# Shaping a minibinder for the Roco6 COR domain

A binder for this site on the COR domain of Roco6, a probable serine/threonine-protein kinase from Dictyostelium discoideum, faced a mixed chemical problem. It had to cover nonpolar side chains spread across helices and loops while accommodating the backbone groups and charges around them. All structures and changes in binding described here came from computation, not measurement.

Target sequence: PELYLKLEKLIIKKRSTLVPPVLTWQSFSQMVLSNLDFHDEIHVKVATKALVPLGSISFFDEPGLDQYVFLDPQWLTGVFSSIITTKHKFIKDGVLKKSDLYQIWKPPHFIEDEGLHSLLINLLERFELMFPLDS

Starting binder, 91 residues: LNSQLNSPELHFPVFSEDNETKGMSRSGTIKKIAQFFKERAKKFPGMRLILKKALKTFMVDFFRPEIDAAGGDAAAAEAEVRAAADAAFDA

Here is the predicted structure of the unmutated complex.
């Protein structure tokens, strides 16, 4: 429908103004409701989730993962890709020290936000890309 | 919780899998590593695009020495690796 196309255009426009291209769900939904004729936050969430498989946005509607919206899925691929491309520096026998993530996920392409870092770690664990070892 | 005050260790299984590809052809290596990412994409469909791109990045990094050895053809060699990874993921 026309409204979903307008949502996609809004996402693309906003994406270009953010580093990183991440918003809290609250900020995103308020932006959408302020700019487009969505009825309420539930309607925004349904539309956002419909755009996820199309590659327009990344959003994980699960407890512990639903606090952030990733306006550029390409940026989100950098979360794991940055680990891959630095593995020779930090990973030995498949093991990475958690403290080394601050060397990998550093400004300007990542922000120093404990909440975002915790969510990214939870994302990697939830999707079975990474498993914490006993500390 | 105290994860910032401690330096716990994080295990990434896919980085252990490259030892199991020793002696395999490029095609065999790509297919084996692709299996790791495909399995997760099947289980977690919302991650499919992210996992596909991660596989391509992984294989380019894995074959970086061979790509760089192509000299002036390095860009084409990289594109070939990316295309093979892409095809293996979608197979």
């Amino acid at each position: 429908p026309e409204l979903y196309l307008k949502l996609e255009k809004l996402i693309i426009k906003k994406r270009s103004t953010l580093v990183p291209p991440v918003l809290t769900w609250q900020s995103f939904s308020q932006m959408v409701l302020s700019n487009l004729d969505f009825h309420d936050e539930i309607h925004v969430k349904v539309a956002t989730k419909a755009l996820v498989p199309l590659g327009s946005i990344s959003f994980f509607d699960e407890p512990g993962l639903d606090q952030y919206v990733f306006l550029d899925p390409q940026w989100l691929t950098g979360v794991f890709s940055s680990i891959i491309t630095t593995k020779h520096k930090f990973i030995k026998d498949g093991v990475l020290k958690k403290s080394d993530l601050y060397q990998i996920w550093k400004p300007p392409h990542f922000i120093e936000d404990e909440g975002l870092h915790s969510l990214l770690i939870n994302l990697l664990e939830r999707f079975e890309l990474m498993f914490p070892l006993d500390s | 919780l105290n994860s910032q005050l401690n330096s716990p260790e994080l295990h990434f299984p896919v980085f252990s899998e490259d030892n199991e590809t020793k002696g395999m052809s490029r095609s065999g290596t790509i297919k084996k590593i692709a299996q790791f990412f495909k399995e997760r994409a099947k289980k977690f469909p919302g991650m499919r695009l992210i996992l596909k791109k991660a596989l391509k990045t992984f294989m380019v990094d894995f074959f970086r020495p061979e790509i760089d050895a192509a000299g002036g053809d390095a860009a084409a060699a990289e594109a070939e690796v990316r295309a093979a990874a892409d095809a293996a993921f979608d197979a």

Binder residues 9 to 11 formed a short strand hydrogen-bonded to the target backbone, while binder helices 2, 3 and 4 covered the adjoining surface. Each mutant was built from, and compared with, the best design so far, called the baseline.

## The strand and the middle of helix 4

Mutant 1 combined Glu9→Val, Leu10→Phe and Ser27→Glu, and ranked far worse than the starting design. Both edited strand residues kept their backbone hydrogen bonds, with Val9 also reaching target Lys97 and Asp134, and Phe10 target Ile121. Position 27, in helix 3, had no lasting target contact. Binder Phe12 and Phe15 left target Phe80, but the contacts did not clearly explain so large a fall.

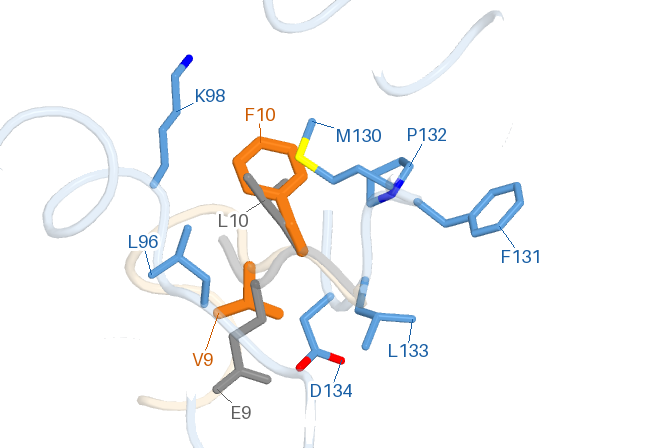
Leu10→Phe and Glu9→Val near target Leu96, Met130 and Leu133, with old side chains gray, new ones orange and target residues blue. In every panel, a dashed line is a polar contact in that particular model; some don't hold up in repeat predictions, and the text doesn't count them.

Mutant 2, with Asp18→Arg and Ala54→Leu, was predicted to bind more tightly. In helix 4, Ala54 had only grazed target Phe80 and Ile84, whereas leucine rested against Phe80 and Ser81. Position 18, in helix 2, merely traded a faint contact with target Lys87 for one with Thr86. Filling a nonpolar gap was the likelier cause, although neither edit was tested alone. Both entered the baseline.

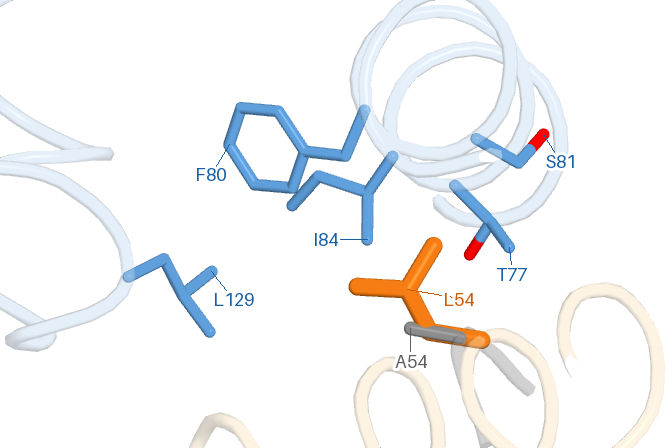
Ala54→Leu beside target Phe80, Ser81 and Ile84.

In mutant 3, Glu9→Met and His11→Val sent predicted affinity sharply down, and both were dropped. Met9 added contact with target Leu96. His11 had hydrogen-bonded to the backbones of target Gly94 and Phe131, but Val11, whose side chain cannot form such bonds, made only a backbone link to Gly94. Binder Leu10 also lost target Lys98 and Pro132, suggesting that the strand had shifted.

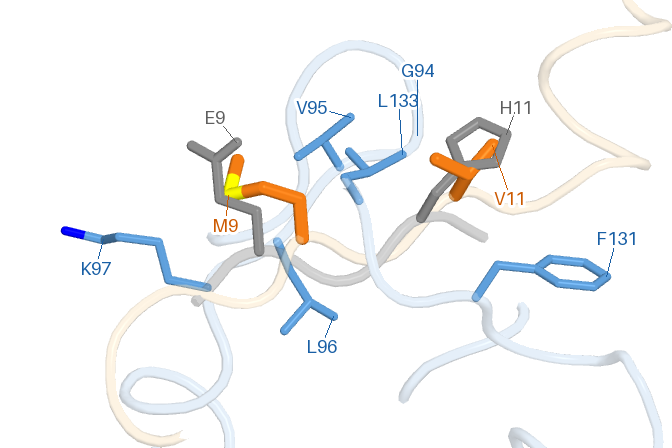
Glu9→Met and His11→Val with target Gly94, Val95, Phe131 and Leu133.

## The loop after the strand and the helical face

Mutant 4 carried Phe12→Ile and Asp61→Gln and ranked worse. Phe12, in the loop after the strand, had lain among target Ile83, Ile84, Ile91, Leu96 and Met130. The smaller, branched isoleucine retained only Ile83 and Met130, probably underfilling this hydrophobic pocket. In helix 4, Gln61 gave up a hydrogen bond to target Thr85 and the negative charge beside Lys87, so either edit could have contributed.

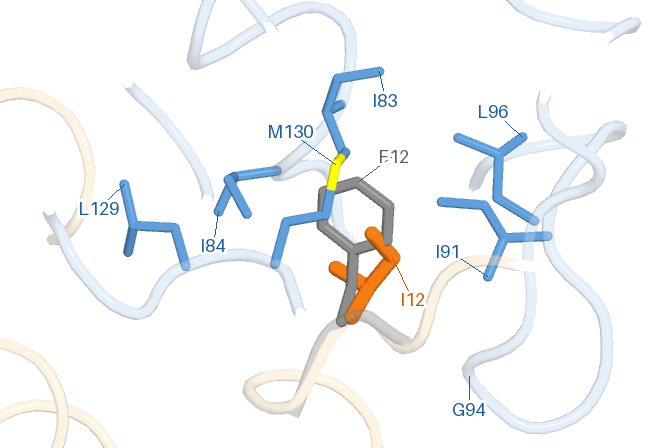
Phe12→Ile among target Ile83, Ile84, Ile91, Leu96 and Met130.

Mutant 5 paired Met47→Trp with Asp61→Gln, a combination predicted to be deleterious. Tryptophan, early in helix 4, kept methionine's contacts with target Phe60, Phe80 and Phe127 and added Leu123. Gln61 bonded to the backbone of target Ile84 and Thr85 but again left Lys87. The shared edit cast suspicion on losing aspartate, without clearing the bulky indole.

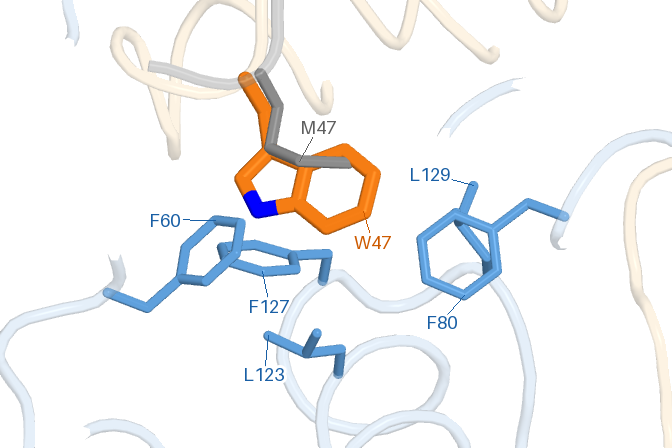
Met47→Trp with target Phe60, Phe80, Leu123 and Phe127.

Mutant 6, bearing Phe12→Met, Arg40→Asn and Lys53→Gln, ranked far worse. Methionine preserved most of the pocket contacts but missed target Ile84, and Gln53 stayed against target Thr77. In helix 3, Arg40 had lain along target Glu128 and hydrogen-bonded to its backbone. The shorter asparagine scarcely reached that loop, which plausibly accounted for part of the loss.

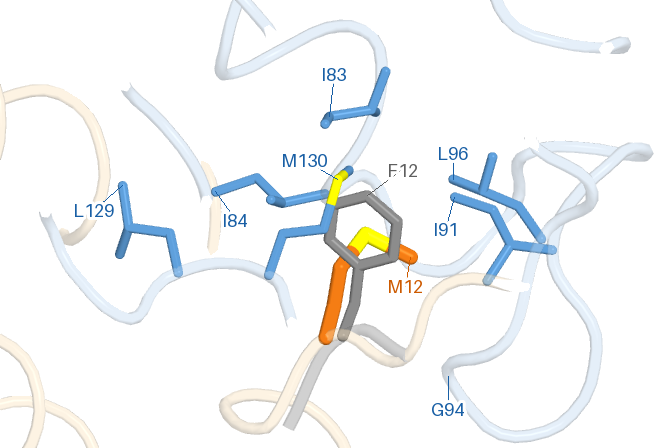
Phe12→Met among target Ile83, Ile91, Leu96 and Met130.

Mutant 7 introduced His11→Glu, Phe12→Leu and Phe44→His, and probably ranked worse. Glu11 lacked histidine's hydrogen bond to target Gly94, and Leu12 fell short of target Ile84 and Leu96. In the loop before helix 4, His44 gained a bond to the backbone of target Arg126 but lost contact with Glu128. Mutant 2 remained the baseline.

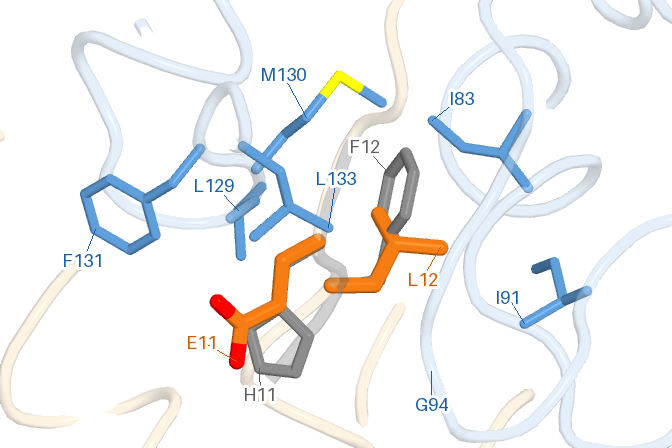
Phe12→Leu and His11→Glu near target Ile83, Gly94, Met130 and Phe131.

## Along helix 4 and across to the strand

Predicted affinity rose in mutant 8, which contained Ser16→Asp, Gly46→Glu and Phe62→Asn. Gly46 had made no steady contact, but glutamate leaned on target Phe127, despite the nearby negative charge of target Glu62. Asp16, in helix 2, now brushed target Asp93, and Asn62 kept the backbone hydrogen bond to target Thr86. Extra cover for Phe127 may have helped, though the contacts gave no full explanation. All three edits were carried forward.

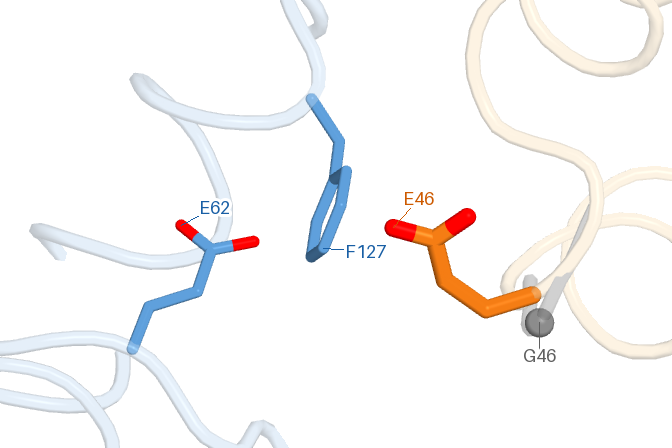
Gly46→Glu beside target Glu62 and Phe127.

Mutant 9, with Leu10→Tyr and Phe44→Met, was predicted to bind more weakly than this new baseline. Tyrosine kept leucine's partners and added target Ile121. Met44 exchanged target Glu128 for Phe60, while binder Glu46 came away from target Phe127. Disturbance around that target residue was one possible cause, but the two edits could not be separated.

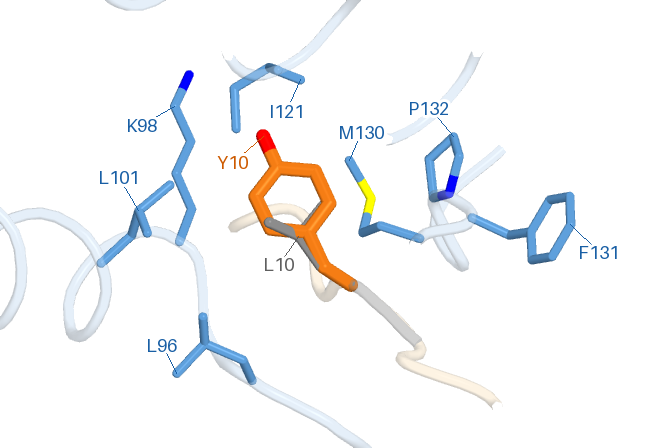
Leu10→Tyr with target Lys98, Ile121, Met130 and Pro132.

The edits in mutant 10, Leu10→Phe, His11→Arg and Asn62→His, were together predicted to be neutral and were not kept. Phe10 met the same residues as leucine, and Arg11 stayed on target Leu133 while leaving Gly94. All three positions retained their backbone hydrogen bonds, which need no particular side chain and may explain the tolerance.

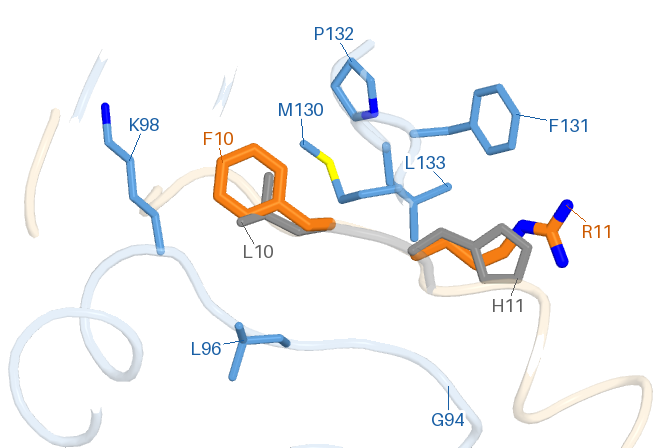
Leu10→Phe and His11→Arg near target Leu96, Phe131 and Leu133.

Mutant 11 carried Lys53→Tyr and Thr57→Tyr and ranked about level with the baseline, which stood. In helix 4, Tyr53 lost lysine's hydrogen bond to target Gln74 and most of its contact with Thr77. One turn along, where threonine had only skimmed target Ser81, Tyr57 bonded to Gln74 and covered Thr77 and Ser81. One position seemed to take over the other's role.

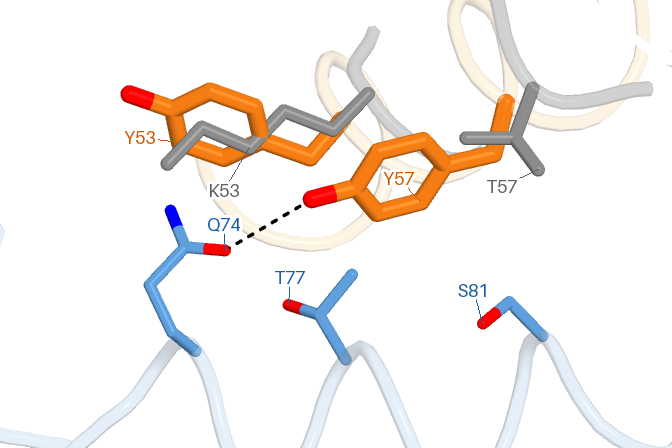
Thr57→Tyr and Lys53→Tyr with target Gln74, Thr77 and Ser81.

## Strand side chains and the polar rim

Mutant 12 contained just Leu10→Phe and His11→Arg, and predicted affinity was essentially unchanged. Both residues kept their backbone pairing, and Phe10 reached target Ile121 to no evident advantage. Comparison with mutant 10 implied that histidine or asparagine at position 62 mattered little. It also suggested that Phe10 alone had not caused the large loss in mutant 1, although the backgrounds differed.

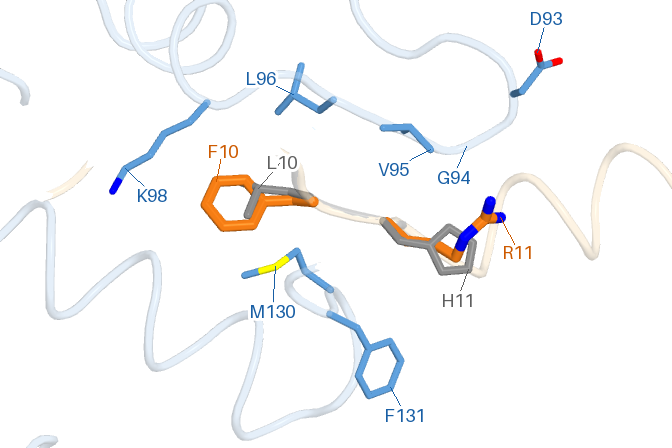
Leu10→Phe and His11→Arg beside target Gly94, Leu96, Lys98 and Met130.

Mutant 13 combined His11→Leu, Lys53→His and Asp61→Glu, and ranked slightly worse. Leu11 stayed paired with target Phe131 but left Gly94, and His53 lost the bond to target Gln74. Glu61 kept aspartate's charge, yet lost the hydrogen bond to target Thr85 and the contact with Lys87, hinting that side-chain length mattered there.

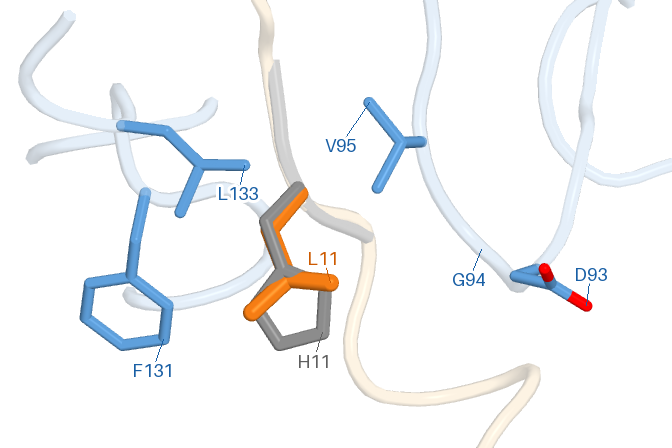
His11→Leu near target Gly94, Phe131 and Leu133.

In mutant 14, Leu10→Trp, Phe12→Leu and Phe44→His were jointly predicted to be neutral. Tryptophan extended to target Leu101, Ile121 and Phe131 and hydrogen-bonded to Glu125. Meanwhile, Leu12 lost target Ile84 and Leu124, and His44 retained only target Phe127. Gains by the large indole may have offset those losses. Mutant 8 stayed the baseline.

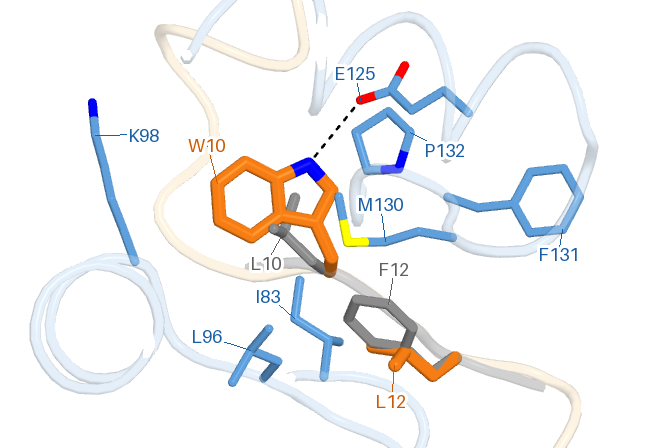
Leu10→Trp and Phe12→Leu with target Ile83, Leu96, Glu125 and Met130.

Mutant 15, with Glu9→His and Thr57→Asn, ranked slightly better. His9 preserved the backbone pairing with target Leu133 and the contact with Val95, and also met Lys97. Asn57 turned a marginal contact with target Ser81 into a hydrogen bond, as suits an amide facing a hydroxyl. Either could have supplied the small gain, and both joined the baseline.

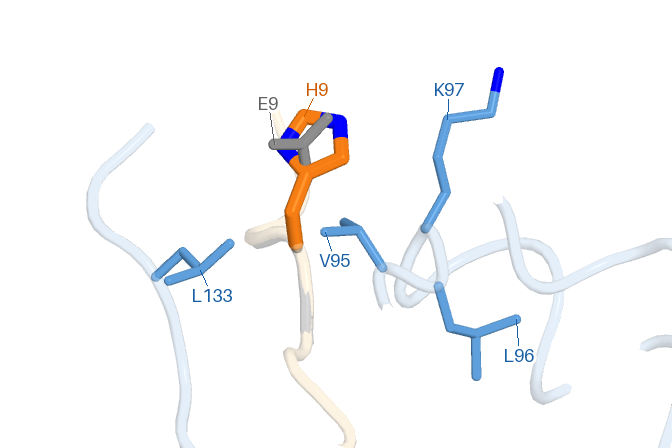
Glu9→His beside target Val95, Lys97 and Leu133.

Mutant 16 introduced Ser7→Asp, Phe44→Lys and Leu54→Asn, and predicted affinity fell. Asp7, in the loop before the strand, gained hydrogen bonds to target Lys98 and Ser99. Lys44 formed a salt bridge with target Glu62 but left Arg126 and Glu128. Asn54 bonded to target Thr77 and Ser81 but no longer touched Phe80. Polar groups must shed water to pair, so the new bonds may not have repaid the lost packing. The edits were discarded.

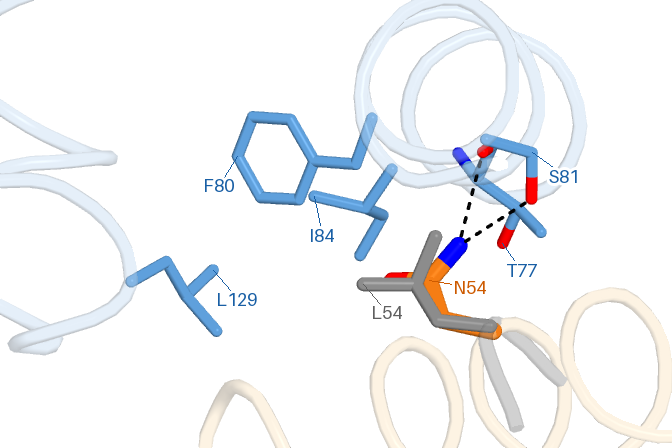
Leu54→Asn with target Thr77, Phe80, Ser81 and Ile84.

## The whole interface

The best design was mutant 15, which ranked far better than the start and had a confidently predicted interface. It carried Glu9→His, Ser16→Asp, Asp18→Arg, Gly46→Glu, Ala54→Leu, Thr57→Asn and Phe62→Asn.

Final sequence: LNSQLNSPHLHFPVFDERNETKGMSRSGTIKKIAQFFKERAKKFPEMRLILKKLLKNFMVDNFRPEIDAAGGDAAAAEAEVRAAADAAFDA

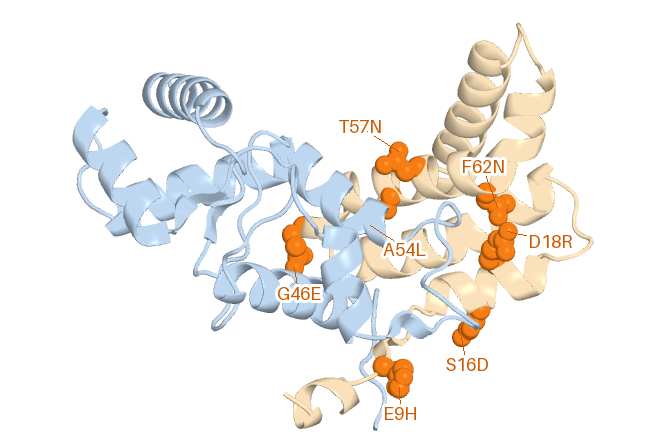
The final complex, with the target pale blue, the binder pale orange and side chains that differ from the start shown as orange spheres.

Because edits came in groups, preferences at single positions remained inferences. The predictions favored a binder whose residues 8 to 12 paired with the target backbone, with leucine sufficient at 10, histidine at 11 and phenylalanine at 12 filling the pocket around target Ile83 and Met130. They also favored nonpolar cover for target Phe80 and Phe127, supplied by binder Phe44, Met47 and Leu54. At the rim, they favored polar side chains of suitable reach: a long Arg40 for target Glu128, a short Asn57 for target Ser81, and Asp61 for target Thr85 and Lys87.

The combinations to avoid were those that put nonpolar residues at both 9 and 11, shortened Arg40, made position 54 polar or lengthened Asp61. Replacing Phe12 or Phe44 held level only alongside tryptophan at 10. Overall, the predictions favored keeping the backbone pairing and hydrophobic cover intact, and adding polar bonds where they displaced neither.